Side-chain replacements in an antibody Fv against a TadG-like protein

The target is the Flp pilus-assembly TadG-like N-terminal domain-containing protein from an Actinomycetota bacterium.

Target sequence: MITWTAVALLAVVSIADYARDRSADVRARVVADSIAVAAVLDPENAETVAQANGATVREMTQSGDMHGNTCVEVQVGAVSHRACAEMLTPTLDD

Starting Fv, with each chain numbered sequentially: VH: EVQLQQSGAELVRPGALVKLSCKASGFTITNHRMHWVKQRPEQGLEWIGWINPGNGKTIYDPRFRGKASITADTSSNTAYLQLSSLTSEDAAVYYCATSKPGTHSPPDYWGQGTTLTVSA VL: DIQMTQSPSSLFASLGGKVTITCKASQDVFYALAWFQHKPGKGPRLLIHYASDLYPGIPSRFSGSGSGRDYSFSISNLEPEDIATYYCLQHGPLLTFGGGTKLEIK

Here is the predicted structure of the unmutated complex.
């Protein structure tokens, strides 16, 4: 399960030429997390966020009531990553 | 068994309006995008647009805005393509097809096609 | 507006041979590229999606590759049933077909 807070932490670091291959993997993970989060609110958002990030949504599954658990498989360049998100902040939390 | 059954051939006059149908069986259209595609004789395939019957969203290729209107009737599990102000350029075979929403999946199941002829 | 340039427009080949068809996009399509077979009187048949993934039930003599703007489709060990018109399709937010390639076998 990936939380909103975990998405922010994944944006942090890259190092040199070792990071070029690893930064592609990191970028794919960050992009996939963002798409999963966007899809929780409305599955149709996944394509829009993917397009904005140069990515392609290859798979999507939703489970739980009211789209609470959304998983995507996203291709970013030659790398694919699976990410899941759920709604952790109720709309009535105000 | 997934099937898309399209309505029969149509012969219409210029300036008229026509509504083509695509009835789905083996799946519920509310869980899919329903596409329409045009093929003119000796020419290639042109994507017109899709509807997601589950939420009512439609997307059209800009070349077909004002010409095409895609609708769906979830109770009859049927998608429709309406073409207005018909001209000879609209004479073509029209296909319906399905794909999954939320992904970048291409249309994978196709109907048999409906031939539209426009004659004075 | 993504434009797809498909080459060649027509192709002659021999049984048992191999052919290659290309599509070039006006911009990156990020692997959202499919290949279809179309025969008269029938709906198009999906062969390859996501650039290189064989659609279930399609023989492995069909293959695809590519990235960015440049994509290729090949048929090996050609059979008489492969006589058809082949189309690429970019399947991003708006869909665009290539112009098609008519394959004939001599």
């Amino acid at each position: 399960m990936i939380t909103w807070t975990a998405v922010a932490l994944l944006a942090v670091v890259s190092i040199a030429d070792y990071a070029r291959d690893r930064s592609a993997d990191v970028r794919a993970r960050v992009v996939a997390d963002s798409i999963a989060v966007a899809a929780v609110l409305d599955p149709e958002n996944a394509e829009t966020v993917a397009q904005a990030n140069g990515a392609t949504v290859r798979e999507m599954t939703q489970s739980g009531d009211m789209h609470g658990n959304t998983c995507v498989e996203v291709q970013v360049g030659a790398v694919s990553h699976r990410a899941c998100a759920e709604m952790l902040t109720p709309t009535l939390d105000d | 068994e997934v099937q898309l059954q399209q309505s029969g051939a149509e012969l219409v006059r210029p300036g008229a309006l026509v509504k083509l149908s695509c009835k789905a069986s083996g799946f519920t259209i509310t869980n899919h995008r329903m596409h329409w595609v045009k093929q003119r004789p000796e020419q290639g395939l042109e994507w017109i647009g899709w509807i997601n019957p589950g939420n009512g969203k439609t997307i059209y290729d800009p070349r077909f805005r004002g010409k095409a209107s895609i609708t769906a009737d979830t109770s009859s599990n049927t998608a429709y393509l309406q073409l207005s102000s018909l001209t000879s350029e609209d004479a073509a075979v029209y296909y319906c097809a399905t794909s999954k929403p939320g992904t970048h999946s291409p249309p994978d199941y196709w109907g048999q096609g409906t031939t539209l002829t426009v004659s004075a | 507006d993504i434009q797809m340039t498909q080459s060649p427009s027509s192709l002659f080949a021999s049984l048992g041979g191999k052919v290659t068809i290309t599509c070039k996009a006006s911009q990156d399509v990020f692997y959202a590229l499919a290949w279809f077979q179309h025969k008269p009187g029938k709906g198009p048949r999906l062969l390859i999606h996501y650039a290189s993934d064989l659609y279930p039930g399609i023989p492995s003599r069909f293959s695809g590759s590519g990235s960015g703007r440049d994509y290729s489709f090949s048929i090996s060990n050609l059979e008489p049933e492969d006589i058809a018109t082949y189309y690429c399709l970019q399947h991003g937010p708006l869909l665009t077909f290539g112009g098609g390639t008519k394959l004939e076998i001599k």

Nothing here has been assayed, and all structures and effects on binding are a model's predictions.

1. The first trial puts valine in place of VH Thr103, a CDR-H3 residue that rests against target Val57 and Glu59. The replacement is expected to leave affinity essentially intact, and the starting design remains the baseline. Valine keeps both contacts and also reaches target Met60. The two side chains are similar in shape, so the threonine hydroxyl probably contributes little.

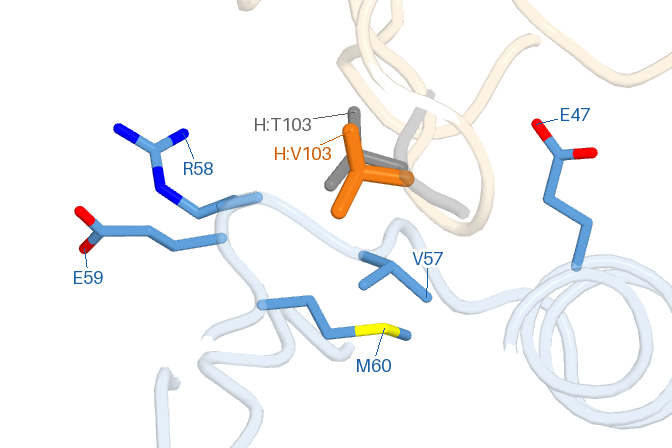
Valine (orange) in place of VH Thr103 (gray), with target residues including Val57, Glu59 and Met60 in blue. Dashes in these pictures mark polar contacts in a single prediction; only those that persist from model to model count as bonds in the text.

2. Aspartate goes in place of VH Thr103, beside target Val57 and Glu59, and proline in place of VL Tyr50, which lies in CDR-L2 against target Thr56 and Arg58. Carrying both, the binder is predicted to be greatly impaired in binding, and the baseline stands. The model cannot place this variant reliably, so its contacts are unknown. Aspartate might repel target Glu59, and proline might distort its loop, but their effects cannot be separated.

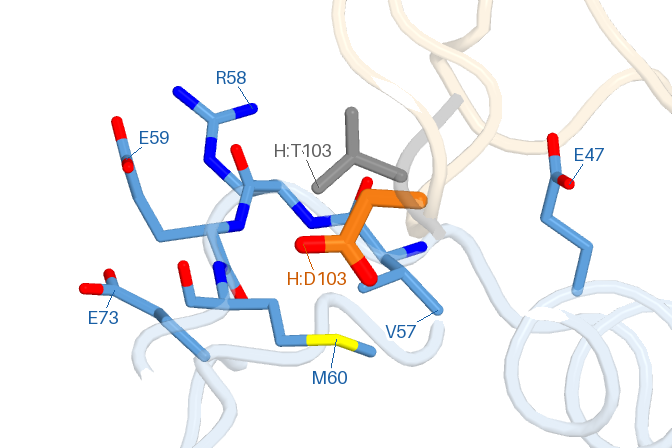
Aspartate in place of VH Thr103, overlaid on the baseline pose near target Val57, Arg58 and Glu59.

3. Asparagine goes in place of VL Tyr50, removing the ring that meets target Thr56 and Arg58. Given this replacement, the model expects diminished binding, so tyrosine stays. Asparagine still touches target Arg58 but not Thr56, and VH His104 stops nestling against target Val57. The shorter side chain probably covers too little of this target strand.

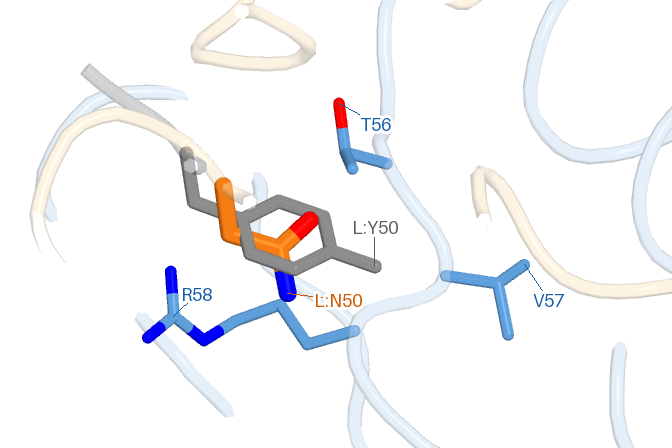
Asparagine in place of VL Tyr50, with target Thr56, Val57 and Arg58.

4. This trial has aspartate in place of VH Arg33 in CDR-H1 and glutamine in place of VH Asn52 in CDR-H2. The arginine forms salt bridges with target Glu44 and Glu47, and the asparagine donates a hydrogen bond to the same Glu44. With this pair, the binder is predicted to bind far less avidly, and neither replacement is kept. No dependable structure emerges. A carboxylate facing an acidic helix is a plausible cause, although the longer glutamine could also contribute.

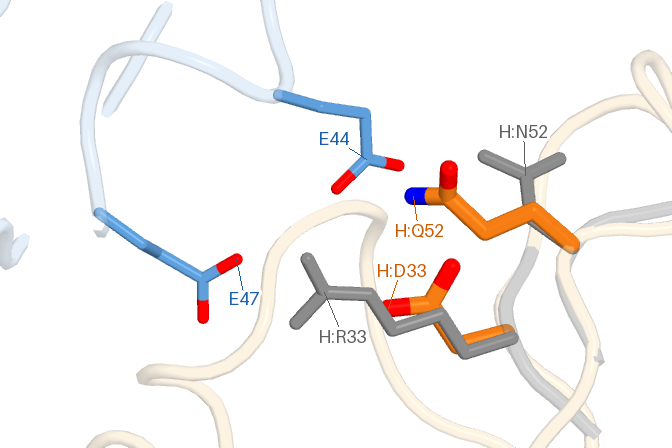
Aspartate in place of VH Arg33 and glutamine in place of VH Asn52, overlaid on the baseline pose near target Glu44 and Glu47.

5. Isoleucine goes in place of VL Leu94, a CDR-L3 residue with no persistent contact with the target. The replacement is expected to leave affinity about where it was, and the baseline is unchanged. Isoleucine makes no lasting contact either. Exchanging similar hydrophobic side chains outside the contact surface presumably changes little that the target can sense.

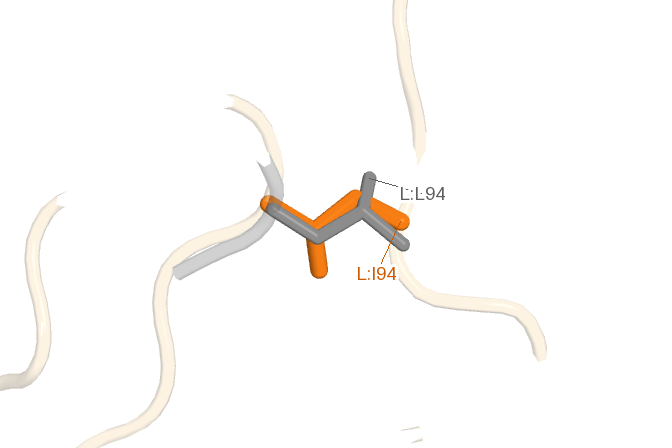
Isoleucine in place of VL Leu94, with no target residue near enough to draw.

6. Tyrosine goes in place of VH Gly102 in CDR-H3, where glycine only grazes target Pro43, Glu44, Ala46, Glu47, Val57 and Met60. Carrying tyrosine, the binder is predicted to be greatly improved in binding, and it becomes the baseline. The ring lies against target Pro43, Glu44 and Met60, while VH His104 gains a hydrogen bond to target Gln51. The likely explanation is that tyrosine fills an underused space between helix and strand, where proline and methionine offer good surfaces for an aromatic ring.

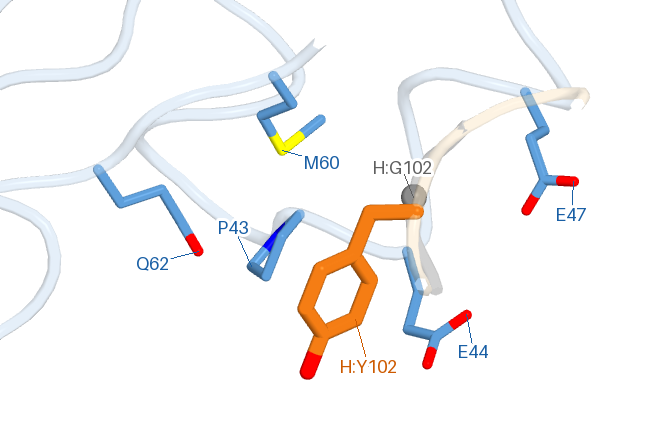
Tyrosine in place of VH Gly102, with target Pro43, Glu44 and Met60.

7. Glycine goes in place of VH Asn55 in CDR-H2, and tyrosine in place of VL Asp53 in CDR-L2. In the baseline, the asparagine hydrogen-bonds to target Glu44 and the aspartate forms a salt bridge with target Arg58. Given both replacements, the model expects sharply diminished binding, and they are dropped. The variant's position on the target is uncertain. Glycine has no amide side chain and tyrosine no negative charge, so the loss of either polar interaction could be responsible.

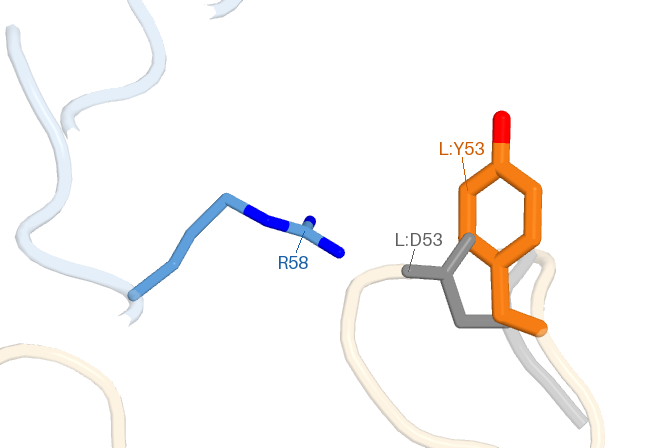
Tyrosine in place of VL Asp53, overlaid on the baseline pose near target Arg58.

8. Arginine goes in place of VH Tyr102, which contacts target Pro43, Glu44 and Met60. With it comes leucine in place of VL Phe30, a CDR-L1 residue that touches target Gly54 and hydrogen-bonds through its backbone to target Thr56. With these, the modelled binder may well bind far less avidly, so the baseline holds. Leucine preserves the phenylalanine's contacts. Arginine still meets target Pro43 and Met60, forms a salt bridge with target Glu44 and hydrogen-bonds to target Gln62. However, VH Arg33, Asn52 and Lys57 all lose their contacts with that glutamate. The new arginine may be displacing existing partners, though a cost from leucine cannot be excluded.

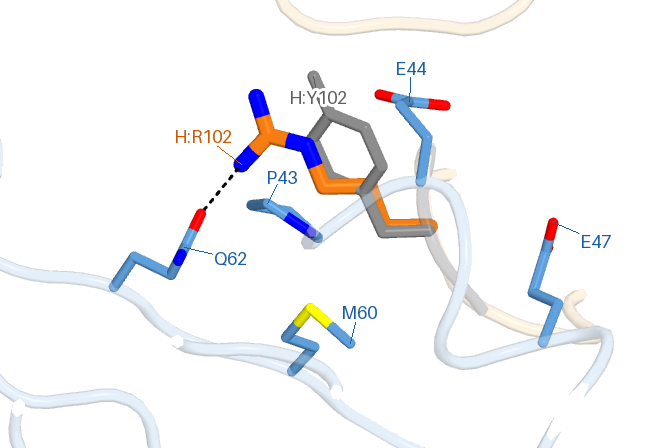
Arginine in place of VH Tyr102, with target Pro43, Glu44, Met60 and Gln62.

9. Lysine goes in place of VH Arg33, which pairs with target Glu44 and Glu47, and valine in place of VH Thr103, which now touches target Val57, Arg58 and Glu59. Together they are expected to raise affinity, and both join VH Tyr102 in the baseline. Lysine keeps only the salt bridge to target Glu47, while valine retains the threonine's contacts and adds target Met60. Valine alone made little difference in trial 1, before VH Tyr102 was present. The gain could therefore come from lysine, from valine in its new surroundings, or from the combination.

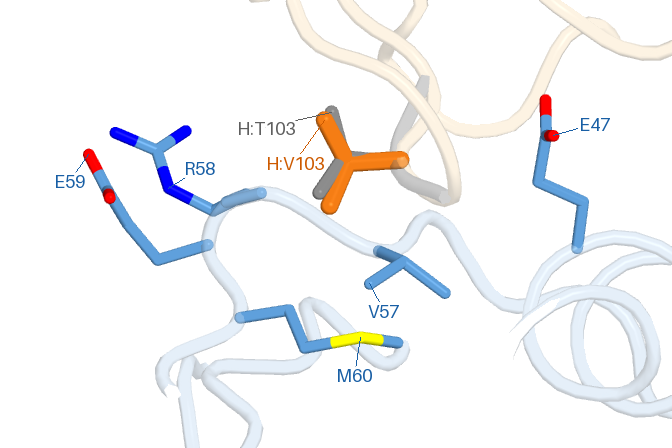
Valine in place of VH Thr103, with target Val57, Arg58, Glu59 and Met60.

10. This trial has phenylalanine in place of VH Asn55, a hydrogen-bond partner of target Glu44, and methionine in place of VH Tyr102, which lies against target Pro43, Glu44 and Met60. Carrying both, the binder is predicted to be severely impaired in binding, and neither is adopted. Phenylalanine leans on target Pro43 and Glu44 without the hydrogen bond, and methionine reaches only target Pro43 and Met60. VH Lys57 also loses its salt bridge to target Glu44. The two nonpolar side chains together probably leave that glutamate short of polar partners.

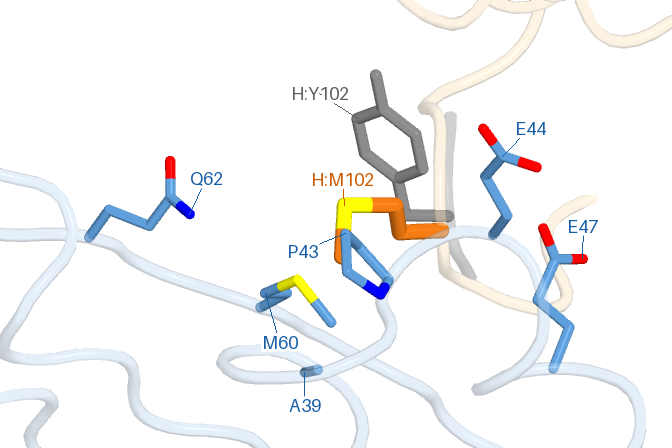
Methionine in place of VH Tyr102, with target Pro43, Glu44 and Met60.

11. Aspartate goes in place of VH Tyr102 as the sole replacement, at the position facing target Pro43, Glu44 and Met60. Given aspartate, the model expects greatly diminished binding, and tyrosine is retained. There is no trustworthy structure from which to read contacts. A short acidic side chain would presumably leave the ring's space unfilled and bring negative charge near target Glu44 and Glu47.

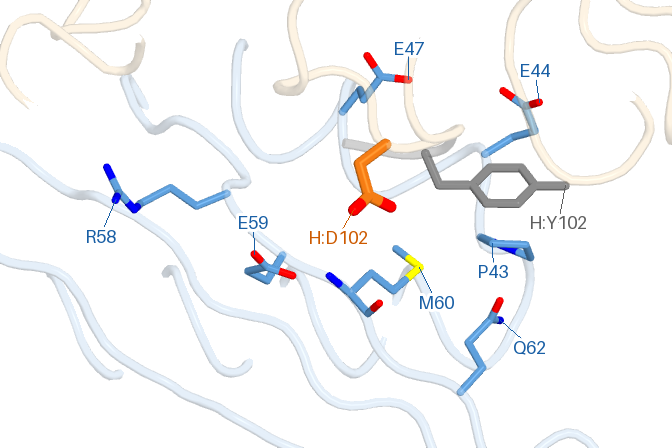
Aspartate in place of VH Tyr102, overlaid on the baseline pose near target Pro43, Glu44, Glu47 and Met60.

12. Leucine goes in place of VL Tyr50, which in this baseline covers target Thr56 and Arg58 and hydrogen-bonds to that arginine's backbone. With leucine, the binder is predicted to bind much less avidly, so the baseline stays. Leucine touches target Arg58 but loses both the hydrogen bond and the contact with target Thr56. Hydrophobic bulk alone seems a poor substitute for a flat ring with a polar tip.

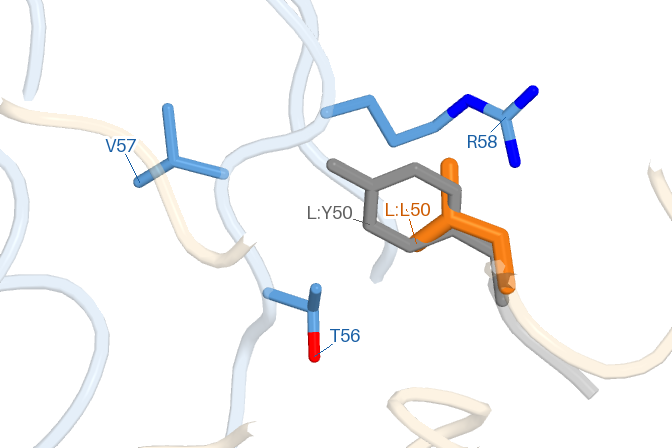
Leucine in place of VL Tyr50, with target Thr56, Val57 and Arg58.

13. Tyrosine goes in place of VL Ala32, a CDR-L1 residue that only brushes target Thr56. The replacement is expected to lower affinity greatly, and alanine is kept. The model settles on no convincing arrangement, so the cause is uncertain, but there may be no room for a ring. Comparison with trial 6 suggests that a small residue with little contact does not always mark a space that can be filled.

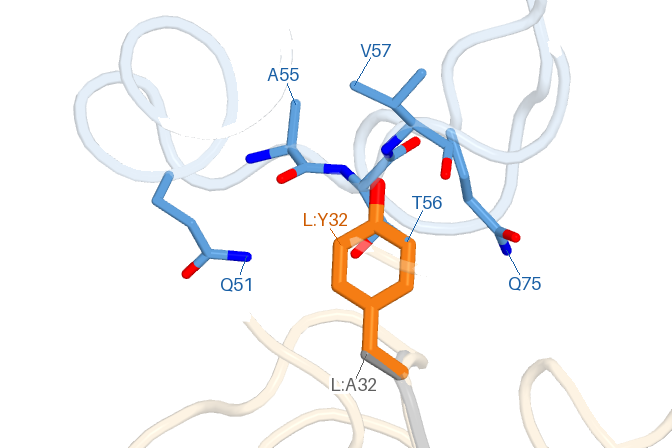
Tyrosine in place of VL Ala32, overlaid on the baseline pose near target Gln51, Ala55 and Thr56.

14. Arginine goes in place of VL Tyr50, the residue that lies along target Thr56 and Arg58 and bonds to the latter's backbone. Carrying arginine, the binder is predicted to be strongly impaired in binding, and the replacement is set aside. The new side chain contacts target Arg58 but gives up the tyrosine's other interactions. It also brings two positive charges close together, and their repulsion probably adds to the loss.

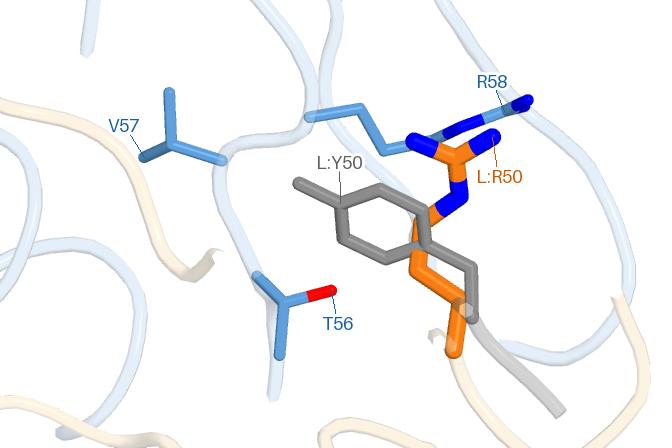
Arginine in place of VL Tyr50, with target Thr56, Val57 and Arg58.

15. Serine goes in place of VL Tyr50, keeping a hydroxyl but removing the ring that spans target Thr56 and Arg58. Given serine, the model expects diminished binding, and tyrosine again stays. Serine hydrogen-bonds to target Arg58 but supplies none of the ring's packing. Like asparagine on the earlier baseline, it costs less than leucine or arginine, which suggests that a small, neutral polar group is easier to accommodate here.

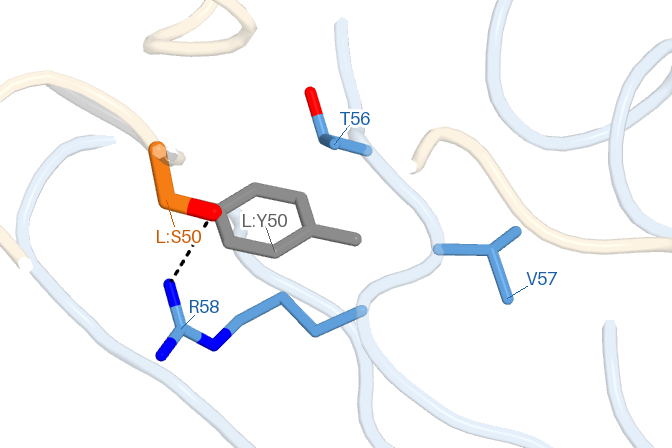
Serine in place of VL Tyr50, with target Thr56, Val57 and Arg58.

16. Tryptophan goes in place of VH Lys57, a CDR-H2 salt-bridge partner of target Glu44, and leucine in place of VL Tyr31, which sits in CDR-L1 against target Gln75, Gly77 and Ala78. With both, the modelled binder may well bind far less avidly, and the baseline is retained. The predicted complex is too uncertain to assign contacts. The lost charge pair, the bulk of tryptophan and the missing tyrosine ring are all possible causes.

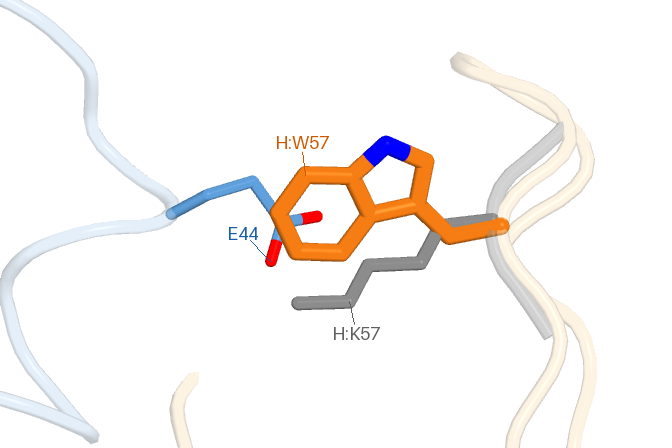
Tryptophan in place of VH Lys57, overlaid on the baseline pose near target Glu44.

The best design overall is the baseline set in trial 9, with lysine in place of VH Arg33, tyrosine in place of VH Gly102, valine in place of VH Thr103 and an unchanged VL. It is predicted to bind far better than the starting design, and confidence in its modelled interface is moderate.

Final Fv: VH: EVQLQQSGAELVRPGALVKLSCKASGFTITNHKMHWVKQRPEQGLEWIGWINPGNGKTIYDPRFRGKASITADTSSNTAYLQLSSLTSEDAAVYYCATSKPYVHSPPDYWGQGTTLTVSA VL: DIQMTQSPSSLFASLGGKVTITCKASQDVFYALAWFQHKPGKGPRLLIHYASDLYPGIPSRFSGSGSGRDYSFSISNLEPEDIATYYCLQHGPLLTFGGGTKLEIK

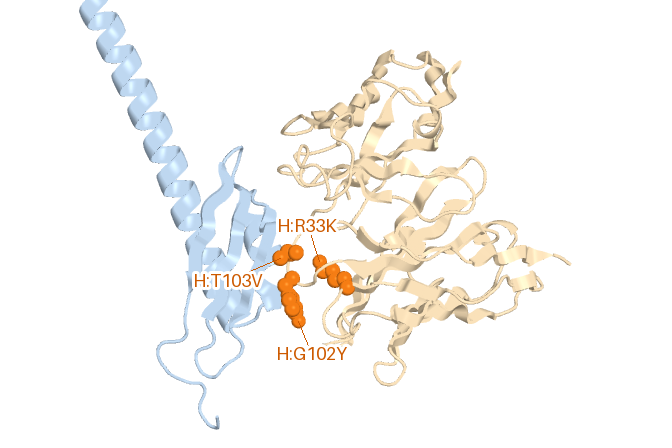
The whole final complex, with the target in pale blue, the binder in pale orange and the side chains that differ from the start as orange spheres.

Against this target, the predictions favor a CDR-H3 that spans the helix and the neighbouring strand. The clearest gain comes from tyrosine at VH 102, against target Pro43, Glu44 and Met60. Aspartate is disfavored there, as are arginine and methionine in the pairs tried. VH 103 suits a small, branched, uncharged side chain, with valine favored in company with VH Lys33 and Tyr102. VH His104, which is never varied, hydrogen-bonds to target Gln51 and to the backbone of target Glu47 and Val57.

Around this core, the predictions favor complementary charges and hydrogen-bond donors. VH Lys33 pairs with target Glu47, VH Asn52, Asn55 and Lys57 surround target Glu44, VH Lys100 meets target Glu59, and VL Asp53 meets target Arg58. Support for these individual choices is weaker, because they are either changed only in pairs or left untested.

On the VL side, the predictions favor tyrosine at VL 50 over every alternative tried, apparently because it combines a ring with a hydrogen-bonding tip. VL Phe30, Tyr31 and Pro93 extend the contact surface, and VL 32 fares better as alanine than as tyrosine. The predictions argue against acidic side chains near the target's glutamates, positive charge beside target Arg58, and new contacts made at the expense of the polar network around target Glu44.